Student: The target is a winged helix-turn-helix DNA-binding protein from Halobacteria: MRRSGSWQSVWDDRILEWIRENDGHGTPKKLKDSGLIRVSRAHISRRCQKLAENGLLKPVGNGAYIITEEGKAYLDEEYDAERKVYIEESTGSGENHATESTNNA

The starting design is an antibody Fv: VH: QVQLVQSGAEVKKPGASVKVSCKGSGYTFADSILHWVRQAPGQRLEWIGEIAPSDDETYYNQKFKGRVTLTVDISASTAYMELSSLRSEDTAVYYCARFDADDGGPTYLGVWGQGTLVTVSS VL: DVVMTQSPLSLPVTPGEPASISCRSSQSLLQSGAYSYLNWYLQKPGQSPQLLIYGVSNRASGVPDRFSGSGSGTDFTLKISRVEAEDVGVYYCMQNSPSRATFGQGTKVEIK

Computed backbone of the complex, before any changes:
Amino acid sequence: MRRSGSWQSVWDDRILEWIRENDGHGTPKKLKDSGLIRVSRAHISRRCQKLAENGLLKPVGNGAYIITEEGKAYLDEEYDAERKVYIEESTGSGENHATESTNNA
Amino acid sequence: QVQLVQSGAEVKKPGASVKVSCKGSGYTFADSILHWVRQAPGQRLEWIGEIAPSDDETYYNQKFKGRVTLTVDISASTAYMELSSLRSEDTAVYYCARFDADDGGPTYLGVWGQGTLVTVSS
Amino acid sequence: DVVMTQSPLSLPVTPGEPASISCRSSQSLLQSGAYSYLNWYLQKPGQSPQLLIYGVSNRASGVPDRFSGSGSGTDFTLKISRVEAEDVGVYYCMQNSPSRATFGQGTKVEIK
Repeated sequence: MRRSGSWQSVWDDRILEWIRENDGHGTPKKLKDSGLIRVSRAHISRRCQKLAENGLLKPVGNGAYIITEEGKAYLDEEYDAERKVYIEESTGSGENHATESTNNA
Repeated sequence: QVQLVQSGAEVKKPGASVKVSCKGSGYTFADSILHWVRQAPGQRLEWIGEIAPSDDETYYNQKFKGRVTLTVDISASTAYMELSSLRSEDTAVYYCARFDADDGGPTYLGVWGQGTLVTVSS
Repeated sequence: DVVMTQSPLSLPVTPGEPASISCRSSQSLLQSGAYSYLNWYLQKPGQSPQLLIYGVSNRASGVPDRFSGSGSGTDFTLKISRVEAEDVGVYYCMQNSPSRATFGQGTKVEIK
């Protein structure tokens, strides 16, 4: 399960996933146009700003954002977005676990 | 045309509560964040908070946290601001405003309601 | 909180003359490559606020080109190249960050 922050909304995971799947960049316009995030462009922009303030996205000008290493790690259940620390994983030899990722929609 | 139409003026006594409504039209109400802002007589505009109708997510100015509640009724395309434990310094015009964005990223309050005067007096 | 400070607070003007209003923030509003947080509003007598300038320098729809905005970091300016009688009212700068919006004190522009 992803370790989301209390500041997050249900749209944040979809935003981060879309950006990662689209060469690591995105804009609120492109996110809206994808049809996957069904709120206004302004609302998406607010979420991108909030994600950037919390280190999961980085603004790169003209409304564009890139996903950070922390953002990728969050999606992979390797980063705690509330505490803003990386999650240590056990390094046991031969250990195989199904991924614990989920969408928080 | 996008419009925000607010409820009428109210006179209240100290200690009471008030609930101001803001009805949106001309757009898909559930898609847009609404902000609430007030202005006491002769004073600057003061931000109260915001609400996202789609998931009821709210943010409040800490000054008002504990006394203000923002809610929505999507089926009525209406947002509400309730302020409790009223004091004389809560006398103000209360505005709702829609949160908008440019394609290039800037965000702003693009559409404002007409304002609702709330007077708190003994 | 980000404190927004306007100067002057009162600005009597003669029609046809330029006017300039300063807004300073207590923290930088700079984002990489763009300013998305700084807006200007006009509240005409007896009216709700109306958007003039968004994102530092972009005029809202229907706003005449005599209005312009500029600035960066902590210092921002609204200019009116030639003031007209319809420009009277109170001008507010606003920063629009996600967790909290704050406004300047207002600058009252009036015809002298």

How does it sit?

Tutor: All structures and outcomes here are a model's predictions, plausible but never measured. Numbering is sequential along each chain; binder residues are marked heavy or light, and the rest are the target's.

The binder covers an arginine-rich helix. Heavy D103, heavy E50 and heavy E57 form salt bridges with R41, R46 and R47, respectively. Heavy I33 rests against H43 and R46, heavy F99 against A42 and R46, and the backbone of heavy D31 hydrogen-bonds to S40. Light Y37 and light P98 meet the helix around Q49.

Student: What does heavy D31→S do in the first trial?

Tutor: Predicted binding is unchanged. Serine loses some packing against S40 but still touches V39 and keeps the hydrogen bonds to S40, which come from the binder's backbone. The starting design stays.

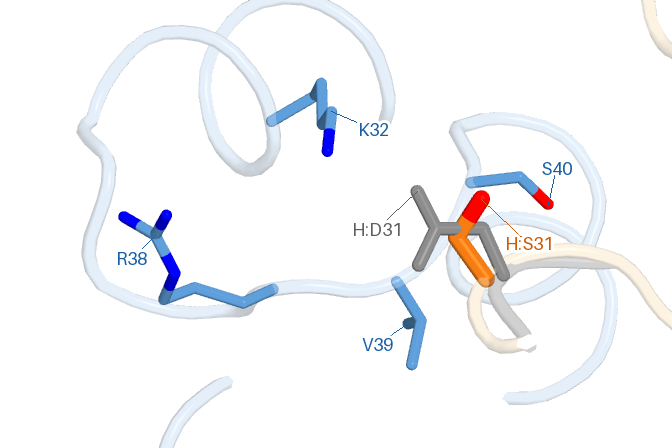
Heavy D31→S beside target K32, R38, V39 and S40, with the old side chain gray, the new one orange and target residues blue. Throughout, dashed lines are the polar contacts of just the one model drawn; only those that persist from model to model count as bonds in the text.

Student: And heavy D31→E?

Tutor: This swap is predicted to bind better. Glutamate keeps the backbone bonds to S40, adds a salt bridge with K32 and lies against R38 as well as V39. Its extra reach seems to outweigh the loss of heavy I33's contact with R46 and heavy Y59's hydrogen bond to W7. This becomes the best design so far.

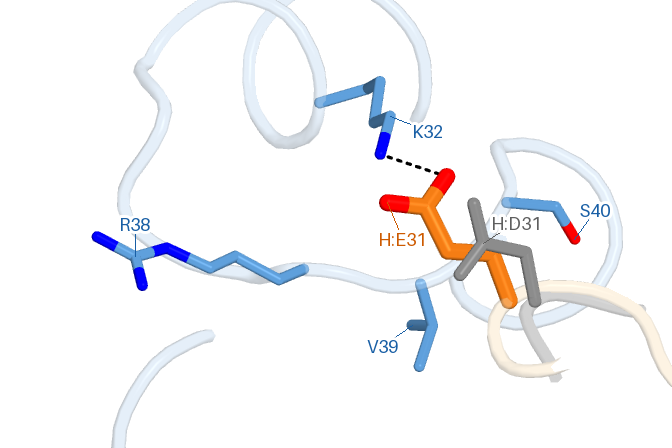
Heavy D31→E beside target K32, R38, V39 and S40.

Student: What about light N96→Q?

Tutor: It ties in silico and is not kept. Both amides only graze R46, so the added length finds nothing new.

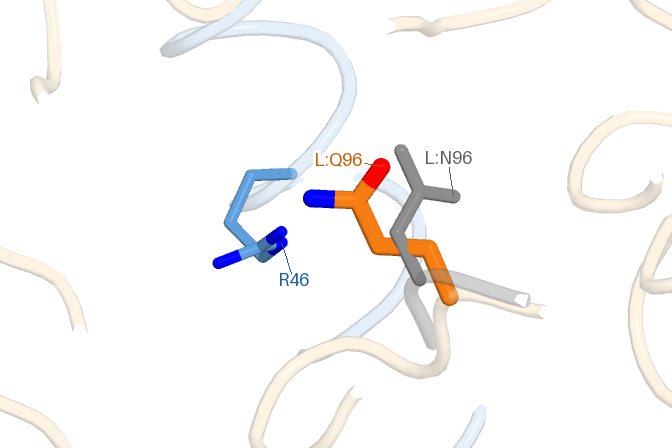
Light N96→Q near target R46.

Student: How does light Y35→F fare?

Tutor: It is predicted to bind about as well, so tyrosine stays. Tyrosine has no stable target contact in this design, and without its hydroxyl the ring merely brushes Q49, P59 and Y65.

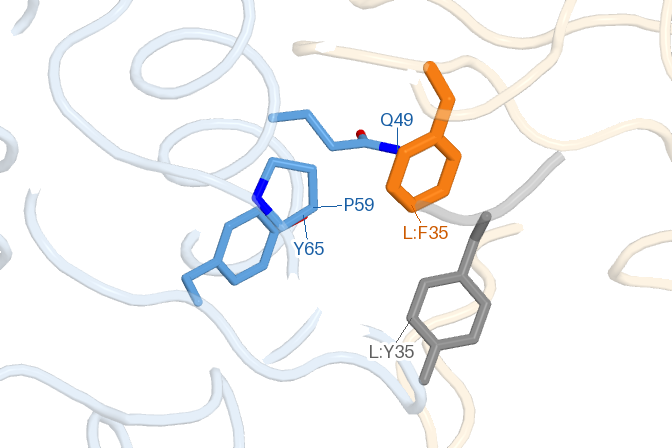
Light Y35→F near target Q49, P59 and Y65, with the old binder overlaid on the new pose.

Student: What happens with heavy I33→T?

Tutor: It is predicted to bind far worse and is dropped. Isoleucine packs against H43, whereas threonine hydrogen-bonds to it. A polar bond that competes with water is probably a poor replacement for nonpolar cover over the histidine ring.

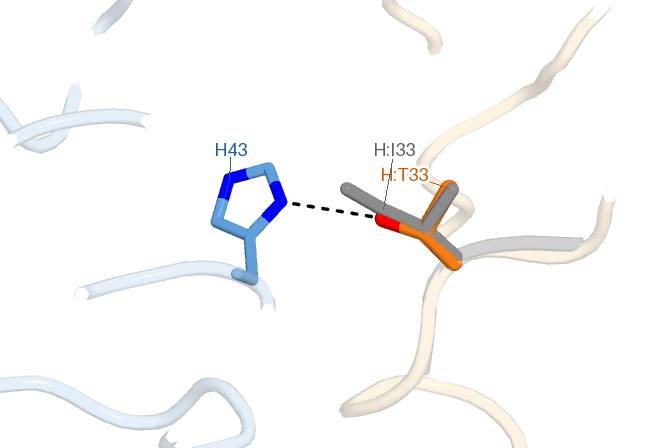
Heavy I33→T beside target H43.

Student: And light Y37→T?

Tutor: Predicted binding hardly moves, and the swap is not kept. Tyrosine lies against Q49 and hydrogen-bonds to it, while the shorter threonine makes no lasting contact. That interaction apparently contributes little.

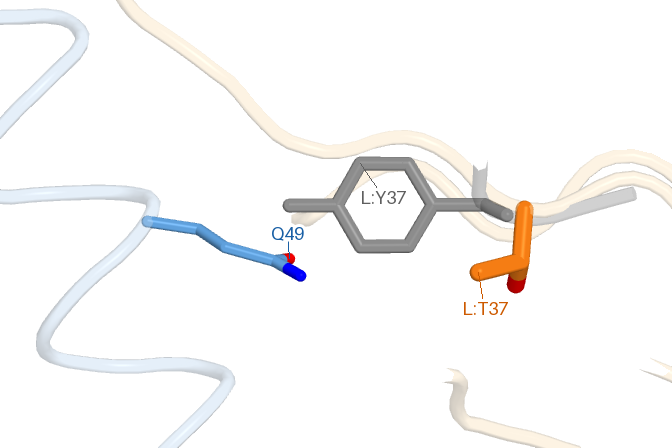
Light Y37→T near target Q49.

Student: What does heavy E50→D do?

Tutor: It outperforms the best design so far in silico and is carried forward. Either acid bridges to R46, but with aspartate, heavy D55 hydrogen-bonds to W11, heavy Y59 leans on R46, and heavy G104 forms a backbone bond with G63. The shorter acid may let the surrounding loops settle closer.

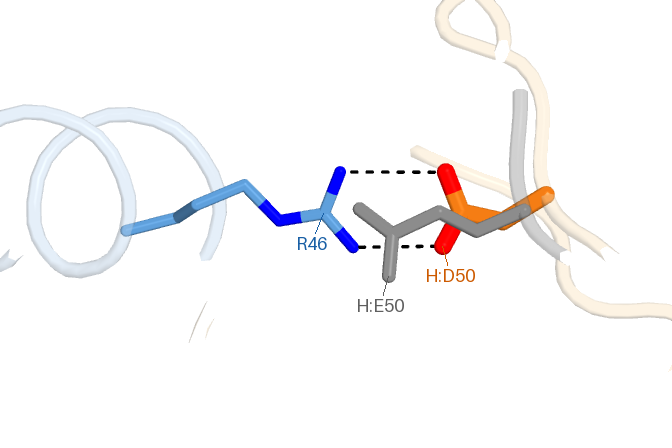
Heavy E50→D beside target R46.

Student: How about light S32→G?

Tutor: The two designs are level in silico, so serine remains. It only skims Q49 and E53, and glycine gives up those faint contacts at no apparent cost.

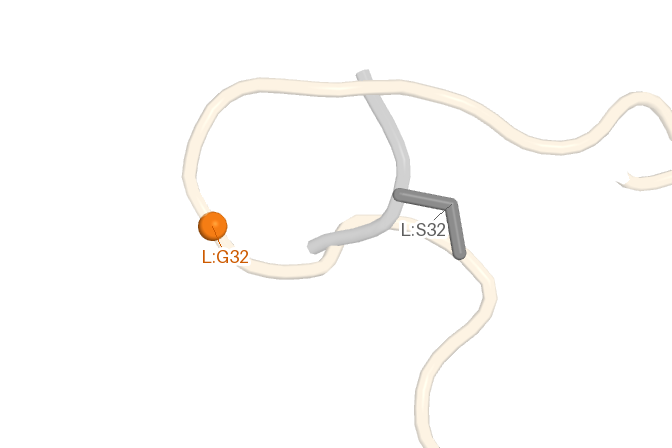
Light S32→G, with the old binder overlaid on the new pose and no target residue near enough to draw.

Student: What if heavy E31→D restores the starting residue?

Tutor: That is predicted to bind worse, so glutamate stays. Aspartate also bridges to K32 here and keeps the V39 and S40 contacts, but it no longer lies against R38. Glutamate's advantage therefore seems to involve its longer chain reaching R38, beyond charge alone.

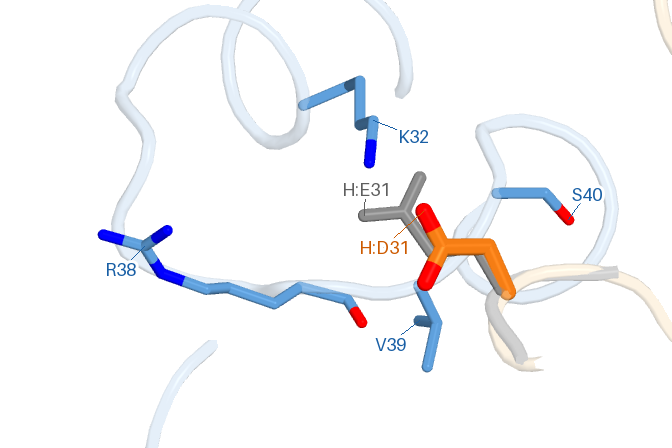
Heavy E31→D beside target K32, R38, V39 and S40.

Student: And light S32→Y?

Tutor: It makes no real difference to predicted binding and is left out. The ring rests on E53, a fuller contact than serine's. With glycine and tyrosine both tolerated, this position looks peripheral.

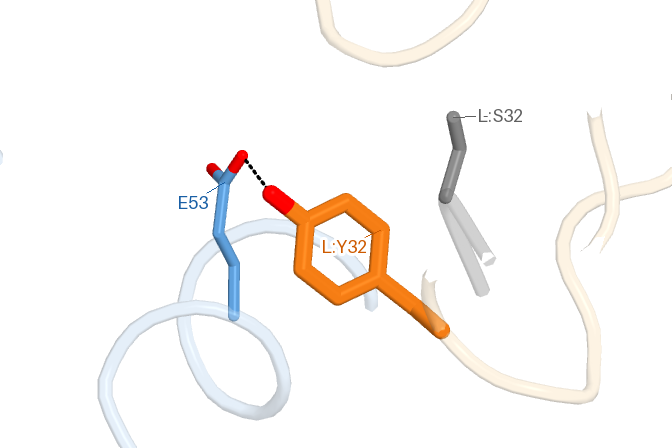
Light S32→Y beside target E53.

Student: What comes of heavy D100→M?

Tutor: The trial is a draw in silico, and aspartate stays. Either residue has only a glancing contact with A42, so neither the charge nor the nonpolar chain seems to find a partner on the target.

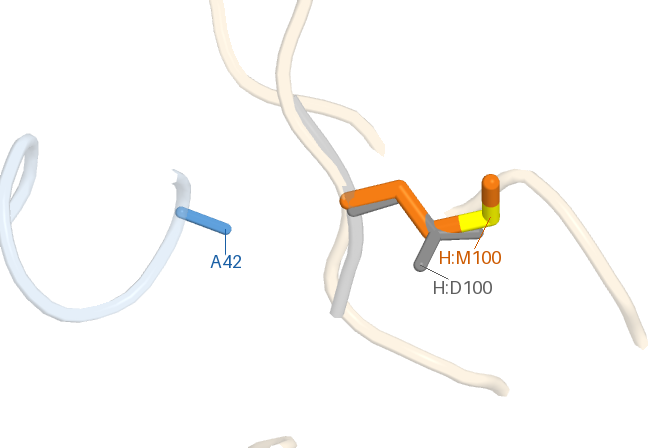
Heavy D100→M near target A42.

Student: How does heavy G104→D fare?

Tutor: It is predicted to bind better and becomes the best design so far. Glycine's backbone bond with G63 gives way to an aspartate that sits against T27 and hydrogen-bonds to both T27 and the backbone of K29. A target helix begins there, and its exposed backbone NH groups likely suit a carboxylate. Elsewhere, light Y35 gains contact with P59, while heavy D55 loses its bond to W11.

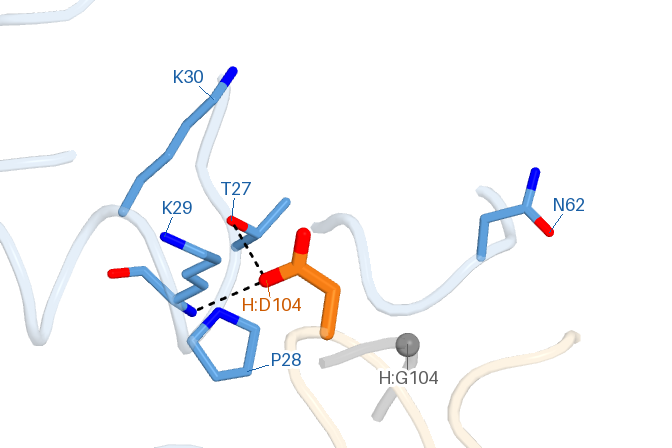
Heavy G104→D among target T27, P28, K29, K30 and N62.

Student: What about heavy F99→D?

Tutor: It underperforms in silico and is discarded. Aspartate still touches A42, but heavy D104 leaves T27 and K29 for a backbone bond with G63, and the backbone of heavy G105 bonds to S45. The aromatic ring may brace the loop so that heavy D104 reaches its site.

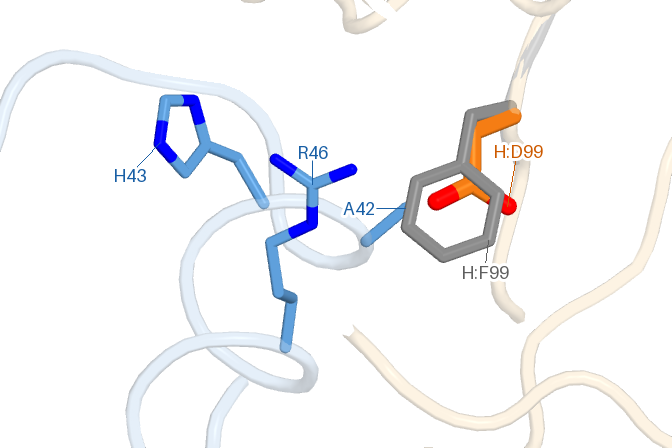
Heavy F99→D near target A42, H43 and R46.

Student: And the reversal heavy D50→E?

Tutor: The design is predicted to bind worse, so aspartate is retained. The R46 salt bridge survives and heavy S54 gains a hydrogen bond to W11, but heavy A101 loses its packing with R41, as does light Y35 with Q49 and P59. Again, the acid's length seems to govern the fit elsewhere.

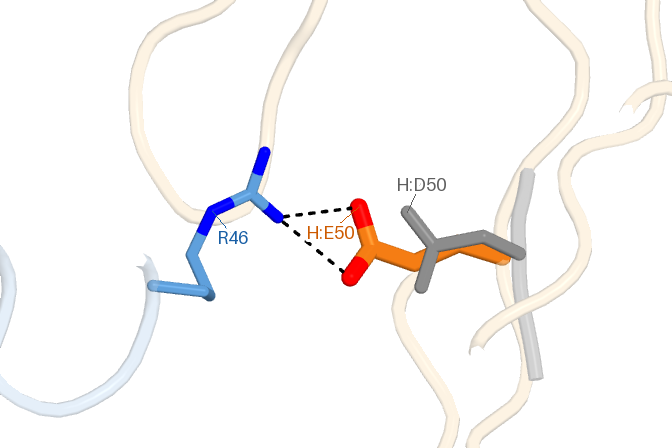
Heavy D50→E beside target R46.

Student: What does heavy D55→I do?

Tutor: It underperforms by a wide margin in silico and is rejected. Aspartate lightly brushes S9, V10 and W11, whereas isoleucine presses against H43 and the binder shifts. Heavy E57 gains bonds to S9 and R46, but heavy E31 loses K32, R38 and V39. The new nonpolar contact may draw the binder away from a more valuable anchor.

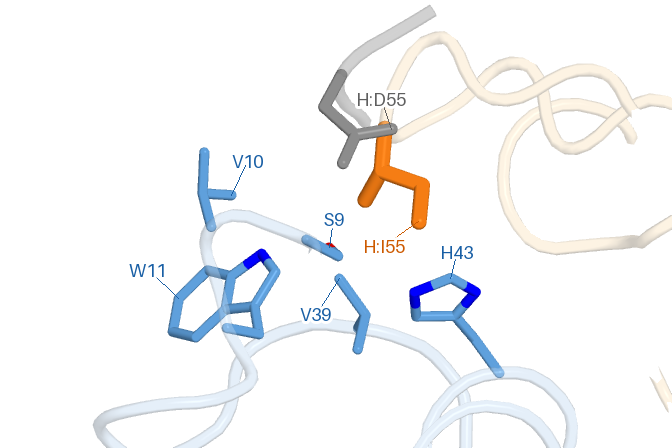
Heavy D55→I with target S9, V10, W11, V39 and H43.

Student: How about light N96→L?

Tutor: Predicted binding stays about the same, and the swap is not adopted. Asparagine grazes Q49 in this design, and leucine has no consistent contact. Heavy S54 gains a hydrogen bond to W11 while light Y35 loses its packing with Q49, with no evident net effect.

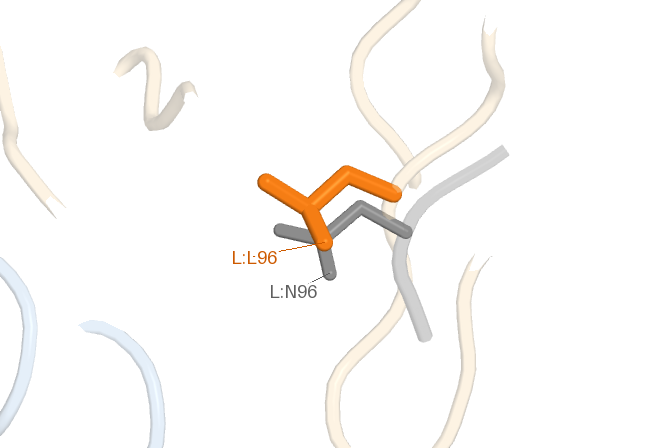
Light N96→L, with no target residue near enough to draw.

Student: And heavy D103→E?

Tutor: It matches the best design so far in silico without replacing it. Glutamate still lies against K29 but loses the R41 salt bridge, and light Y35 loses its packing with Q49 and P59. A new hydrogen bond from the backbone of heavy A101 to R41 may compensate.

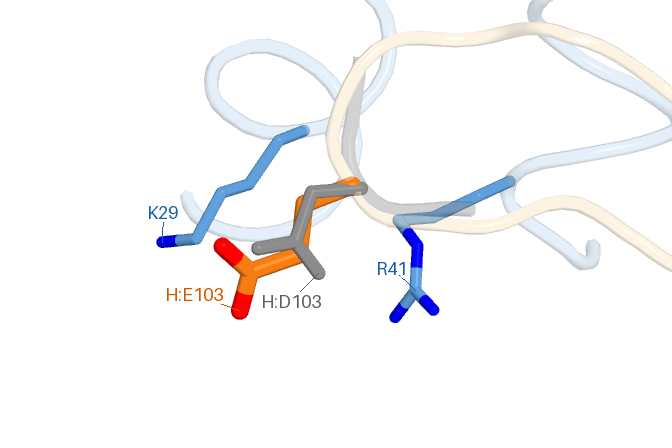
Heavy D103→E beside target K29 and R41.

Student: Which design is best overall?

Tutor: The one carrying heavy D31→E, heavy E50→D and heavy G104→D: VH: QVQLVQSGAEVKKPGASVKVSCKGSGYTFAESILHWVRQAPGQRLEWIGDIAPSDDETYYNQKFKGRVTLTVDISASTAYMELSSLRSEDTAVYYCARFDADDDGPTYLGVWGQGTLVTVSS VL: DVVMTQSPLSLPVTPGEPASISCRSSQSLLQSGAYSYLNWYLQKPGQSPQLLIYGVSNRASGVPDRFSGSGSGTDFTLKISRVEAEDVGVYYCMQNSPSRATFGQGTKVEIK

It is predicted to bind far better than the start, with a confidently modelled interface.

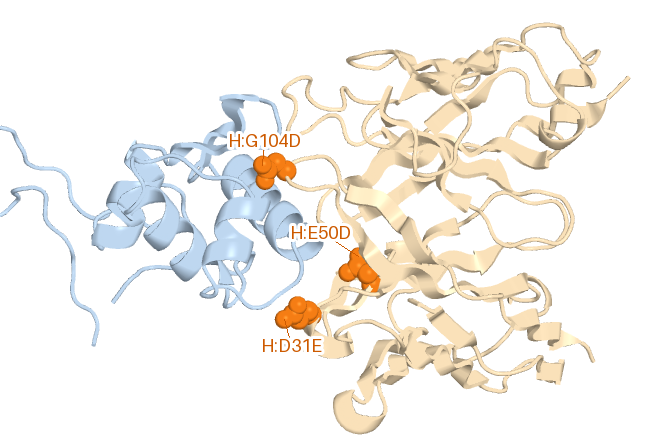
The final complex, with the target pale blue, the binder pale orange and the side chains changed by heavy D31→E, heavy E50→D and heavy G104→D as orange spheres.

Student: So what does this target want from a binder?

Tutor: The predictions favor well-placed heavy-chain acids around its basic surface, with length mattering alongside charge. Heavy 31 suits glutamate, which reaches both K32 and R38. Heavy 50 suits the shorter aspartate against R46, and heavy 104 an aspartate at T27 and K29. Heavy E57 and heavy D103 bridge to R47 and R41, though the former is untested and the latter tolerates glutamate.

Among these acids, the predictions favor nonpolar side chains: heavy I33 against H43 and heavy F99 against A42. They argue against making those small and polar, or placing a hydrophobe such as isoleucine at heavy 55. Heavy 100 and light 32, 35, 37 and 96 are indifferent to the swaps tried, so a contact gained or lost there seems to matter much less than keeping the heavy-chain anchors seated.